# Exploring minibinder mutations against a DPANN nucleotidyltransferase domain

The target is a nucleotidyltransferase domain-containing protein from the DPANN group.

Target sequence: MDNKYKIINYLGKHPDNVYTMHELSKILNIPYASFYRTIESMKDLLNIIKIGKSKVIKLNGKNSIVKTHLILSSDEERKDYLKKQPIINKIYQELNTKDVVVLFGSYAKKNQTEKSDIDLIIINKEGNKSISFSKYEVLFKIKINPIFITKGEFKLMIKDSEENVGKQALYNNIILNNPEKFWGLVFNGV

Starting binder: MSVQESVFAAARRLSRRGRPSFVFLYSRRGDRIVIKASDGRRAEFHASDPIDEVLRRLAEFER

Predicted starting complex, target first:
């Protein structure tokens, strides 16, 4: 994933945070010179504010194309992730749903062990159990923990001050289905 | 019906009755399950709680 998508994706996943240029460069492990050039090339997507000696960065929420870049960054992230994750790729390839489907937890953080569960959030209108994952549990001898929630429940979770699974799924995710709806909930719900 | 499912069902019943409510899952393991109502009420449950007691406490929370 190129540096522009790394920056956009990270900022979208932390919509309530503000970062200095140096902090974000370190978090993303991008050498500062390359980071600086990338920021200069994408200023229309950002609000950059000088605070003391530092510049702080956030997404330009008033620019309507920011959401489009978030969607594209999630698609690139998913493509890169699935090359190295055949079990998740099998699930992804067989999804037939309009629901938002989000991988989170240890698999999304890439720190899973052989004993780790696959954590999923599925977002739909009624919070319906619309998808069964039991075939993959049998086939791959793994546990899958799907959590089915409504769009309203997700929006409330990401706004709440208390830590919760909605925030966990926002901060560290691979969007397996319907990134357009996902970012619509995050951006319009912020 | 699990503790988690029961708490989500209660939150959805409250929301349909015009009292928006939502559920926190503290971890993917469901060790702590918290319901918050828009009126500021909060209740905490654990995945291992006896389901009879959970249902009684949810009925009380929904009043």

All structures and binding effects here are predicted by computation, and none has been measured.

## Phe22 to Trp, Val23 to Phe, Tyr26 to Leu

In the binder's first strand, Phe22 rests against target Leu156 and Asp160, Val23 grazes target Met157, and Tyr26 brushes target Glu163 and Gln168. The predicted effect of mutating all three is unfavorable. No reliable binding mode emerges, perhaps because the larger rings crowd the strand. The starting design remains the template, the best design so far, on which each mutant is built.

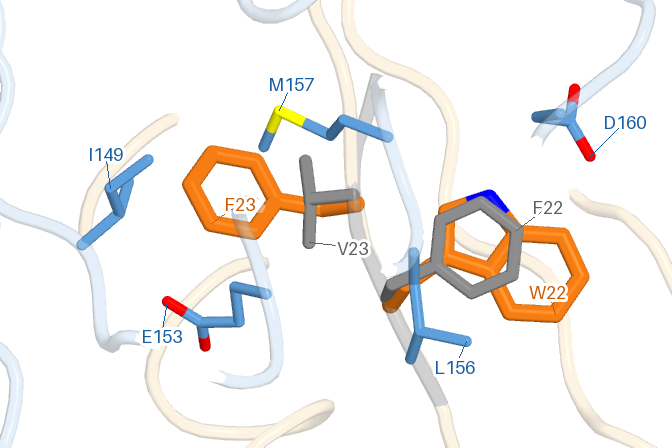
Phe22 to Trp and Val23 to Phe near target Leu156 and Met157, with old side chains gray, new ones orange and target residues blue. Throughout, dashed lines are the polar contacts of just the one model drawn; the discussion ignores those that don't recur across predictions.

## Glu5 to Ile, Val23 to Met, Leu25 to Tyr

Glu5, in the first helix, forms a salt bridge with target Lys129. Val23 skims target Met157, and Leu25 nestles against target Ile147 and Val165. With these mutations, we expect looser binding. The binder's placement becomes uncertain, possibly through lost charge pairing or added bulk.

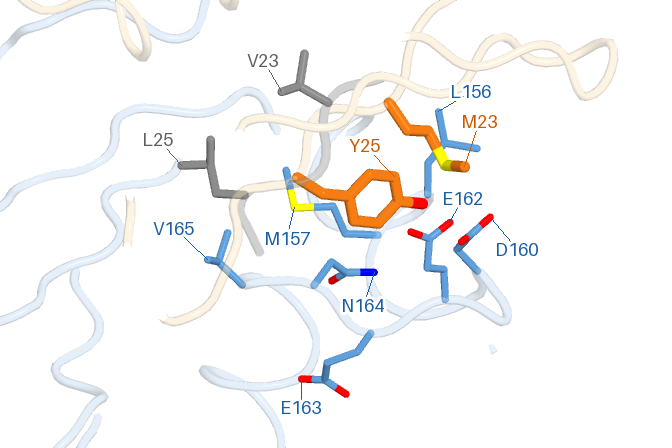
Leu25 to Tyr and Val23 to Met near target Met157 and Val165.

## Ser27 to Gly, Gly30 to Leu

Both residues sit in the loop after the first strand, without lasting target contact. The model rates this mutant a large improvement, and it becomes the template.

The binder shifts. Gly27's backbone hydrogen bonds to target Gln168 and the backbone of target Glu163, while Leu30 lies against target Asn164, Val165 and Gln168. Glycine's flexibility may let the loop approach while leucine buries nonpolar surface, though their contributions cannot be separated.

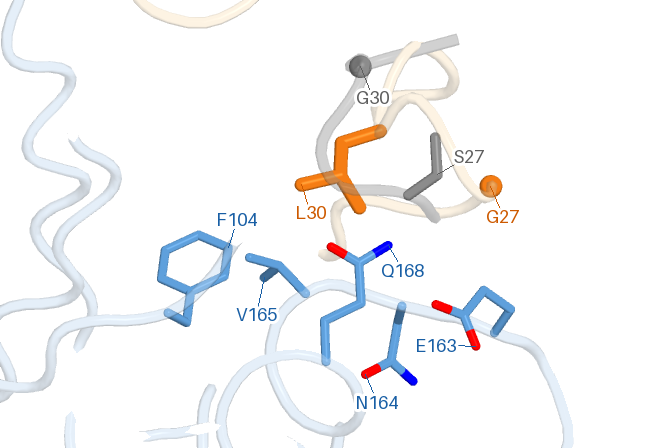
Gly30 to Leu and Ser27 to Gly near target Glu163, Val165 and Gln168.

## Tyr26 to His, Gly27 to Tyr, Leu30 to Trp

Tyr26 now hydrogen bonds to target Asp160, while Gly27 and Leu30 hold the target between Glu163 and Gln168. The computed outcome is a much less stable complex. The binder moves, His26 only grazes target Glu163, and Tyr27 and Trp30 make no lasting contact. Large rings probably fit this loop poorly.

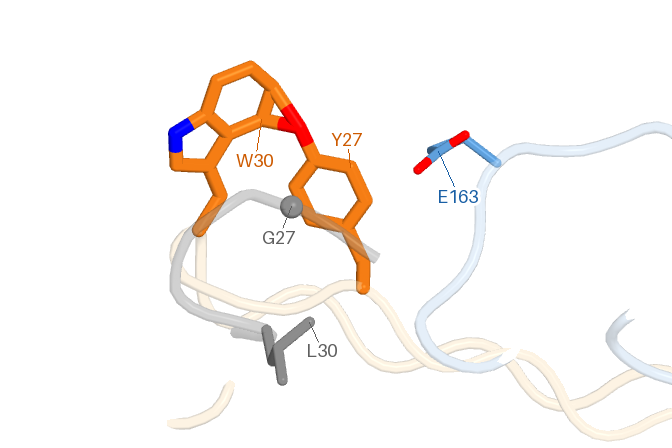
Leu30 to Trp and Gly27 to Tyr with target Glu163.

## Ala9 to Ser, Arg28 to Trp, Leu30 to His

Ala9, in the first helix, has no steady partner. Arg28's backbone bonds to target Gln168, and Leu30 touches target Asn164, Val165 and Gln168. These mutations strengthen predicted binding, and all three enter the template.

His30, a ring with polar nitrogens, meets target Phe104 and Val165 and hydrogen bonds to target Gln168. Trp28 only brushes that glutamine, and Ser9 gains no contact. Histidine may help, but it is not tested alone.

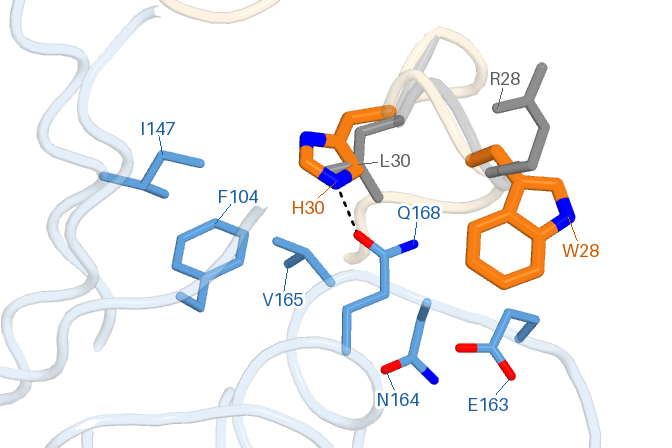
Leu30 to His and Arg28 to Trp near target Phe104, Val165 and Gln168.

## Val23 to His, Leu25 to Ile

Val23's backbone bonds to target Glu153. Leu25 touches target Ile147 and Val165 and pairs with the latter's backbone. The prediction for this mutant is strongly unfavorable, with no dependable docking. Isoleucine branches closer to the backbone and may disturb that pairing, or histidine may not fit.

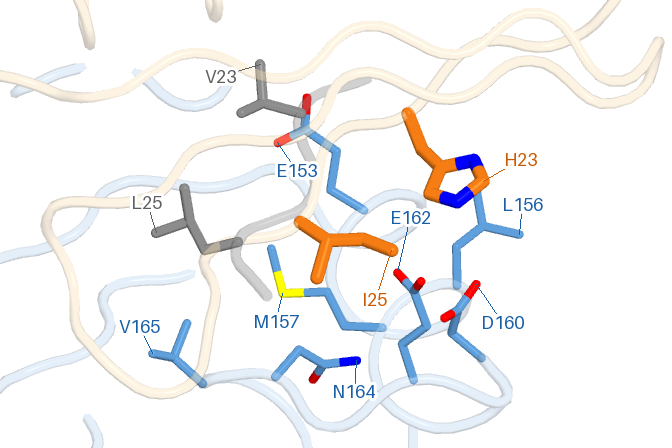
Leu25 to Ile and Val23 to His near target Glu153 and Val165.

## Ser15 to Arg, Ser21 to Ala, His30 to Leu

Ser15, in the first helix, lacks a steady partner, Ser21 grazes target Glu153, and His30 contacts target Phe104, Val165 and Gln168. If we introduce these mutations, we see tighter predicted binding, so all three carry forward.

Arg15 forms a salt bridge with target Glu153, leans on target Thr150 and bonds to the backbone of target Glu126. Binder Arg12 trades target Glu153 and Phe148 for Gly127 and the like-charged Lys129. Ala21 remains marginal, and Leu30 regains its earlier contacts. Arginine's reach plausibly helps, although the combined change leaves leucine versus histidine unsettled.

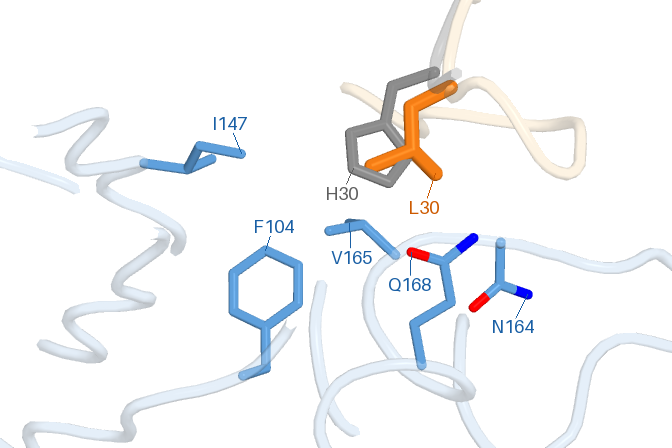
His30 to Leu near target Asn164, Val165 and Gln168.

## Phe22 to Ala, Leu25 to Phe, Gly27 to Asp

Phe22 covers Gly152, Glu153 and Leu156 on a target helix, while Leu25 and Gly27 pair with the target backbone at Val165 and Glu163. The mutant is predicted to fall far behind the template and has no clear placement. Alanine removes packing surface, phenylalanine adds bulk, and aspartate may repel the acidic target loop.

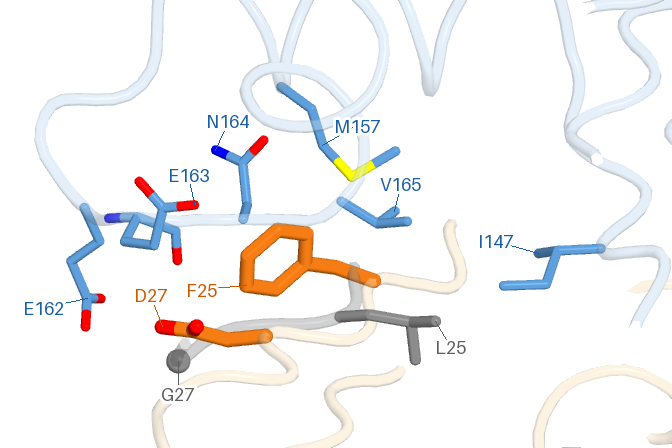
Leu25 to Phe and Gly27 to Asp near target Ile147, Glu163 and Val165.

## Glu5 to Asp, Phe22 to Asp, Tyr26 to Thr

Glu5 pairs with target Lys129, Phe22 covers the target helix, and Tyr26 lies along target Asp160, Glu162 and Asn164. These mutations greatly destabilize the modelled complex, leaving its geometry uncertain. Losing two rings and putting negative charge near target Glu153 are plausible causes.

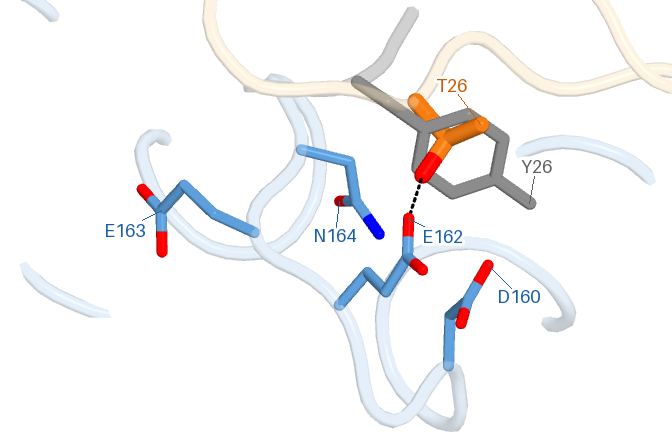
Tyr26 to Thr near target Asp160, Glu162 and Asn164.

## Arg15 to Ile, Val23 to Gly

Arg15 reaches target Glu126, Thr150 and Glu153, and Val23's backbone also bonds to that last residue. The pair sharply weakens predicted binding. Ile15 loses all steady contact, while Gly23 keeps the backbone bond. The missing arginine interactions probably matter, though glycine may also loosen the strand.

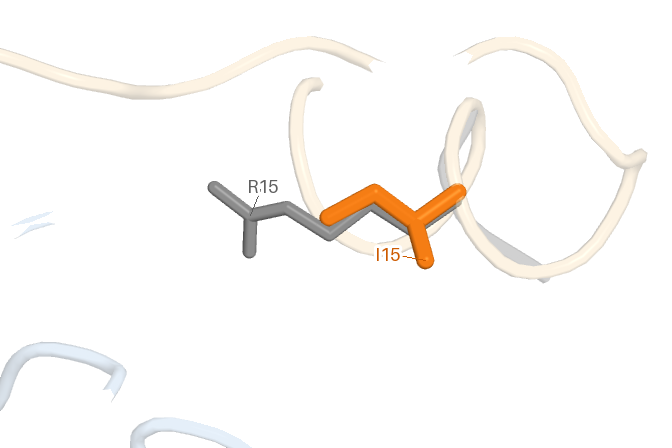
Arg15 to Ile, with the old binder overlaid on the new pose.

## Phe22 to His, Leu25 to Thr, Leu30 to Gln

These three side chains cover nonpolar target residues, including Leu156, Ile147 and Val165. The computed verdict on replacing them is strongly unfavorable. No trustworthy arrangement appears, suggesting that these surfaces cope poorly with three more polar partners at once.

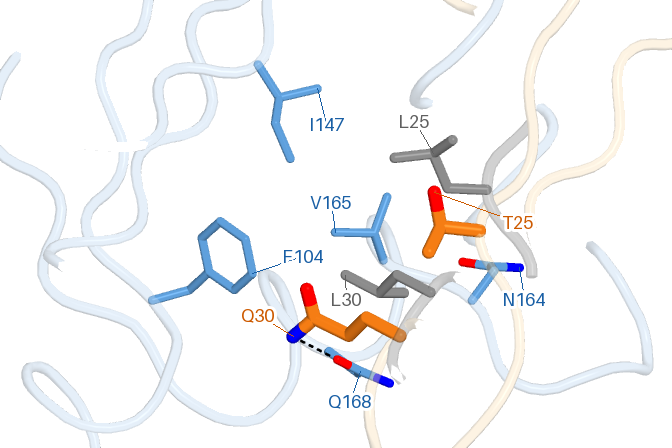
Leu25 to Thr and Leu30 to Gln near target Ile147 and Val165.

## Gln4 to His, Phe24 to Tyr, Arg32 to Glu

Gln4 skims target Ile147, Phe24 presses against target Leu156 and Met157, and Arg32, in the second strand, pairs with target Glu162. Here we expect much looser binding, and the model cannot place the binder reliably. Charge reversal may create repulsion, and tyrosine's hydroxyl may be costly to bury.

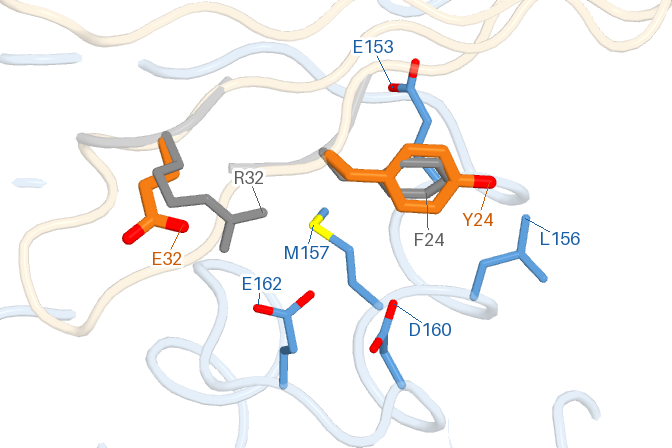
Phe24 to Tyr and Arg32 to Glu near target Leu156, Met157 and Glu162.

## Phe8 to Gly, Leu25 to Gln, Gly27 to Tyr

Phe8 reaches from the first helix to target Ile147 and Ile149. Leu25 shares target Ile147, and Gly27 bonds to target Glu163. The prediction is a large step back from the template, without a settled binding mode. Stripping nonpolar cover from the target's isoleucines could contribute, as could crowding the loop.

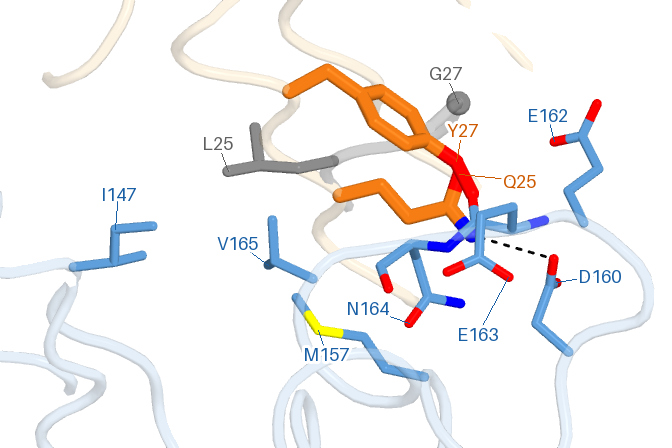
Leu25 to Gln and Gly27 to Tyr near target Ile147, Glu163 and Val165.

## Phe22 to His, Tyr26 to Pro, Leu30 to His

Phe22 sits on the target helix, Tyr26 bonds to target Asp160, and Leu30 adjoins target Val165. The modelled complex is far less stable with these mutations, and its contacts are unresolved. His30 appeared in an earlier template, so suspicion falls on His22 or on proline, which tends to disrupt strands.

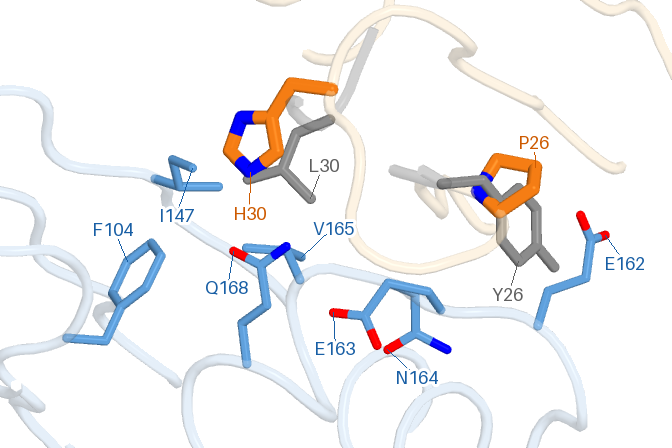
Leu30 to His and Tyr26 to Pro near target Glu162, Val165 and Gln168.

## Arg12 to Asn, Phe22 to Gln, Trp28 to Lys

Arg12 bonds to the backbone of target Gly127, Phe22 meets target Leu156, and Trp28 now rests on target Glu163. Together, the mutations greatly weaken expected binding. No convincing complex forms in the model, perhaps because both aromatic packing and arginine's reach are lost.

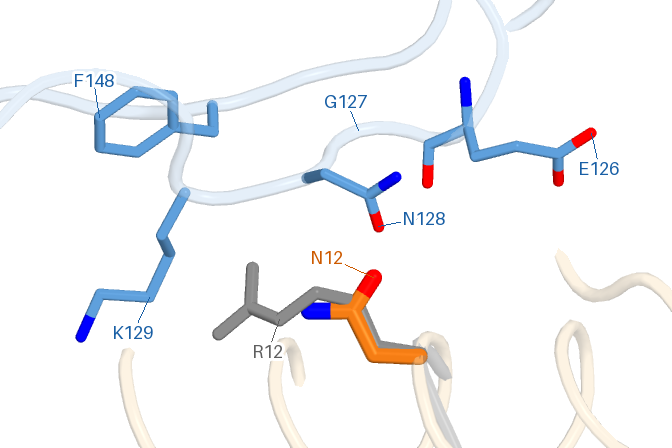
Arg12 to Asn near target Gly127 and Lys129.

## Phe24 to Leu, Leu25 to Tyr, Tyr26 to Asn

This stretch of strand touches target Met157, Val165 and Asp160, among others. The computed effect is strongly unfavorable, and the binder's position is unclear. Reshaping three consecutive side chains probably spoils the strand's fit.

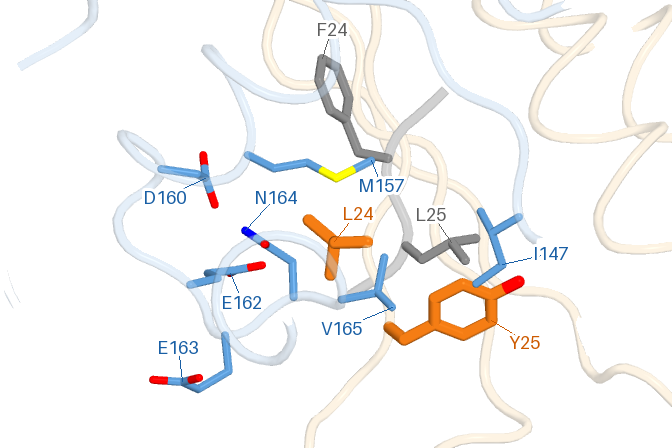
Leu25 to Tyr and Phe24 to Leu near target Ile147, Met157 and Val165.

## Arg15 to Lys, Phe24 to Val, Leu25 to Met

Arg15 pairs with target Glu153, Phe24 covers target Leu156 and Met157, and Leu25 contacts target Ile147 and Val165. With these mutations, we see much looser predicted binding.

Lys15 bonds to target Glu126 and Asn128 but lacks the salt bridge. Val24 touches target Met157 and Asn164 but misses Leu156, while Met25 keeps leucine's contacts. Preserving charge or nonpolar character seems insufficient without matching shape.

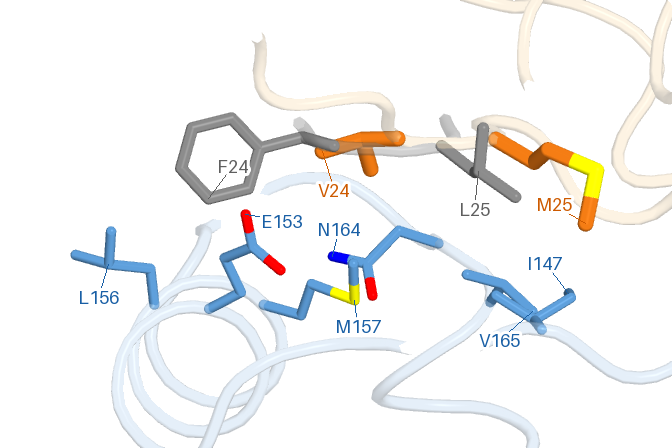
Leu25 to Met and Phe24 to Val near target Leu156, Met157 and Val165.

## The best design

The seventh mutant ranks highest, with a confidently modelled interface and far better predicted binding than the start. It carries Ala9 to Ser, Ser15 to Arg, Ser21 to Ala, Ser27 to Gly, Arg28 to Trp and Gly30 to Leu.

Final binder: MSVQESVFSAARRLRRRGRPAFVFLYGWRLDRIVIKASDGRRAEFHASDPIDEVLRRLAEFER

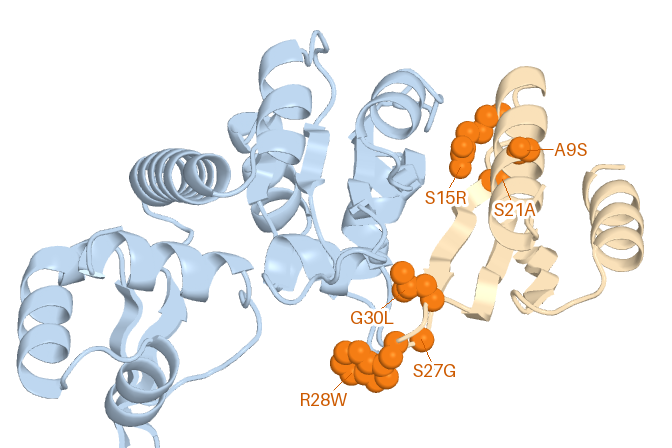
The final complex, with the target pale blue, the binder pale orange and side chains that differ from the start as orange spheres.

## What this target wants

The predictions favor a nonpolar binder face: Phe8 and Leu25 around target Ile147, and Phe22 and Phe24 around target Leu156. They also favor close backbone pairing through Leu25 and a flexible Gly27, with leucine or histidine at position 30 against target Val165. Around that core, the preferred design pairs Arg15 with target Glu153, Tyr26 with target Asp160 and Arg32 with target Glu162.

The models disfavor combinations that put small or polar residues at binder position 22, reshape positions 24 to 26, add bulk at 27, remove Arg15 or bring negative charge near the target's acidic residues. Because every mutant changes several positions, each of these preferences remains an inference.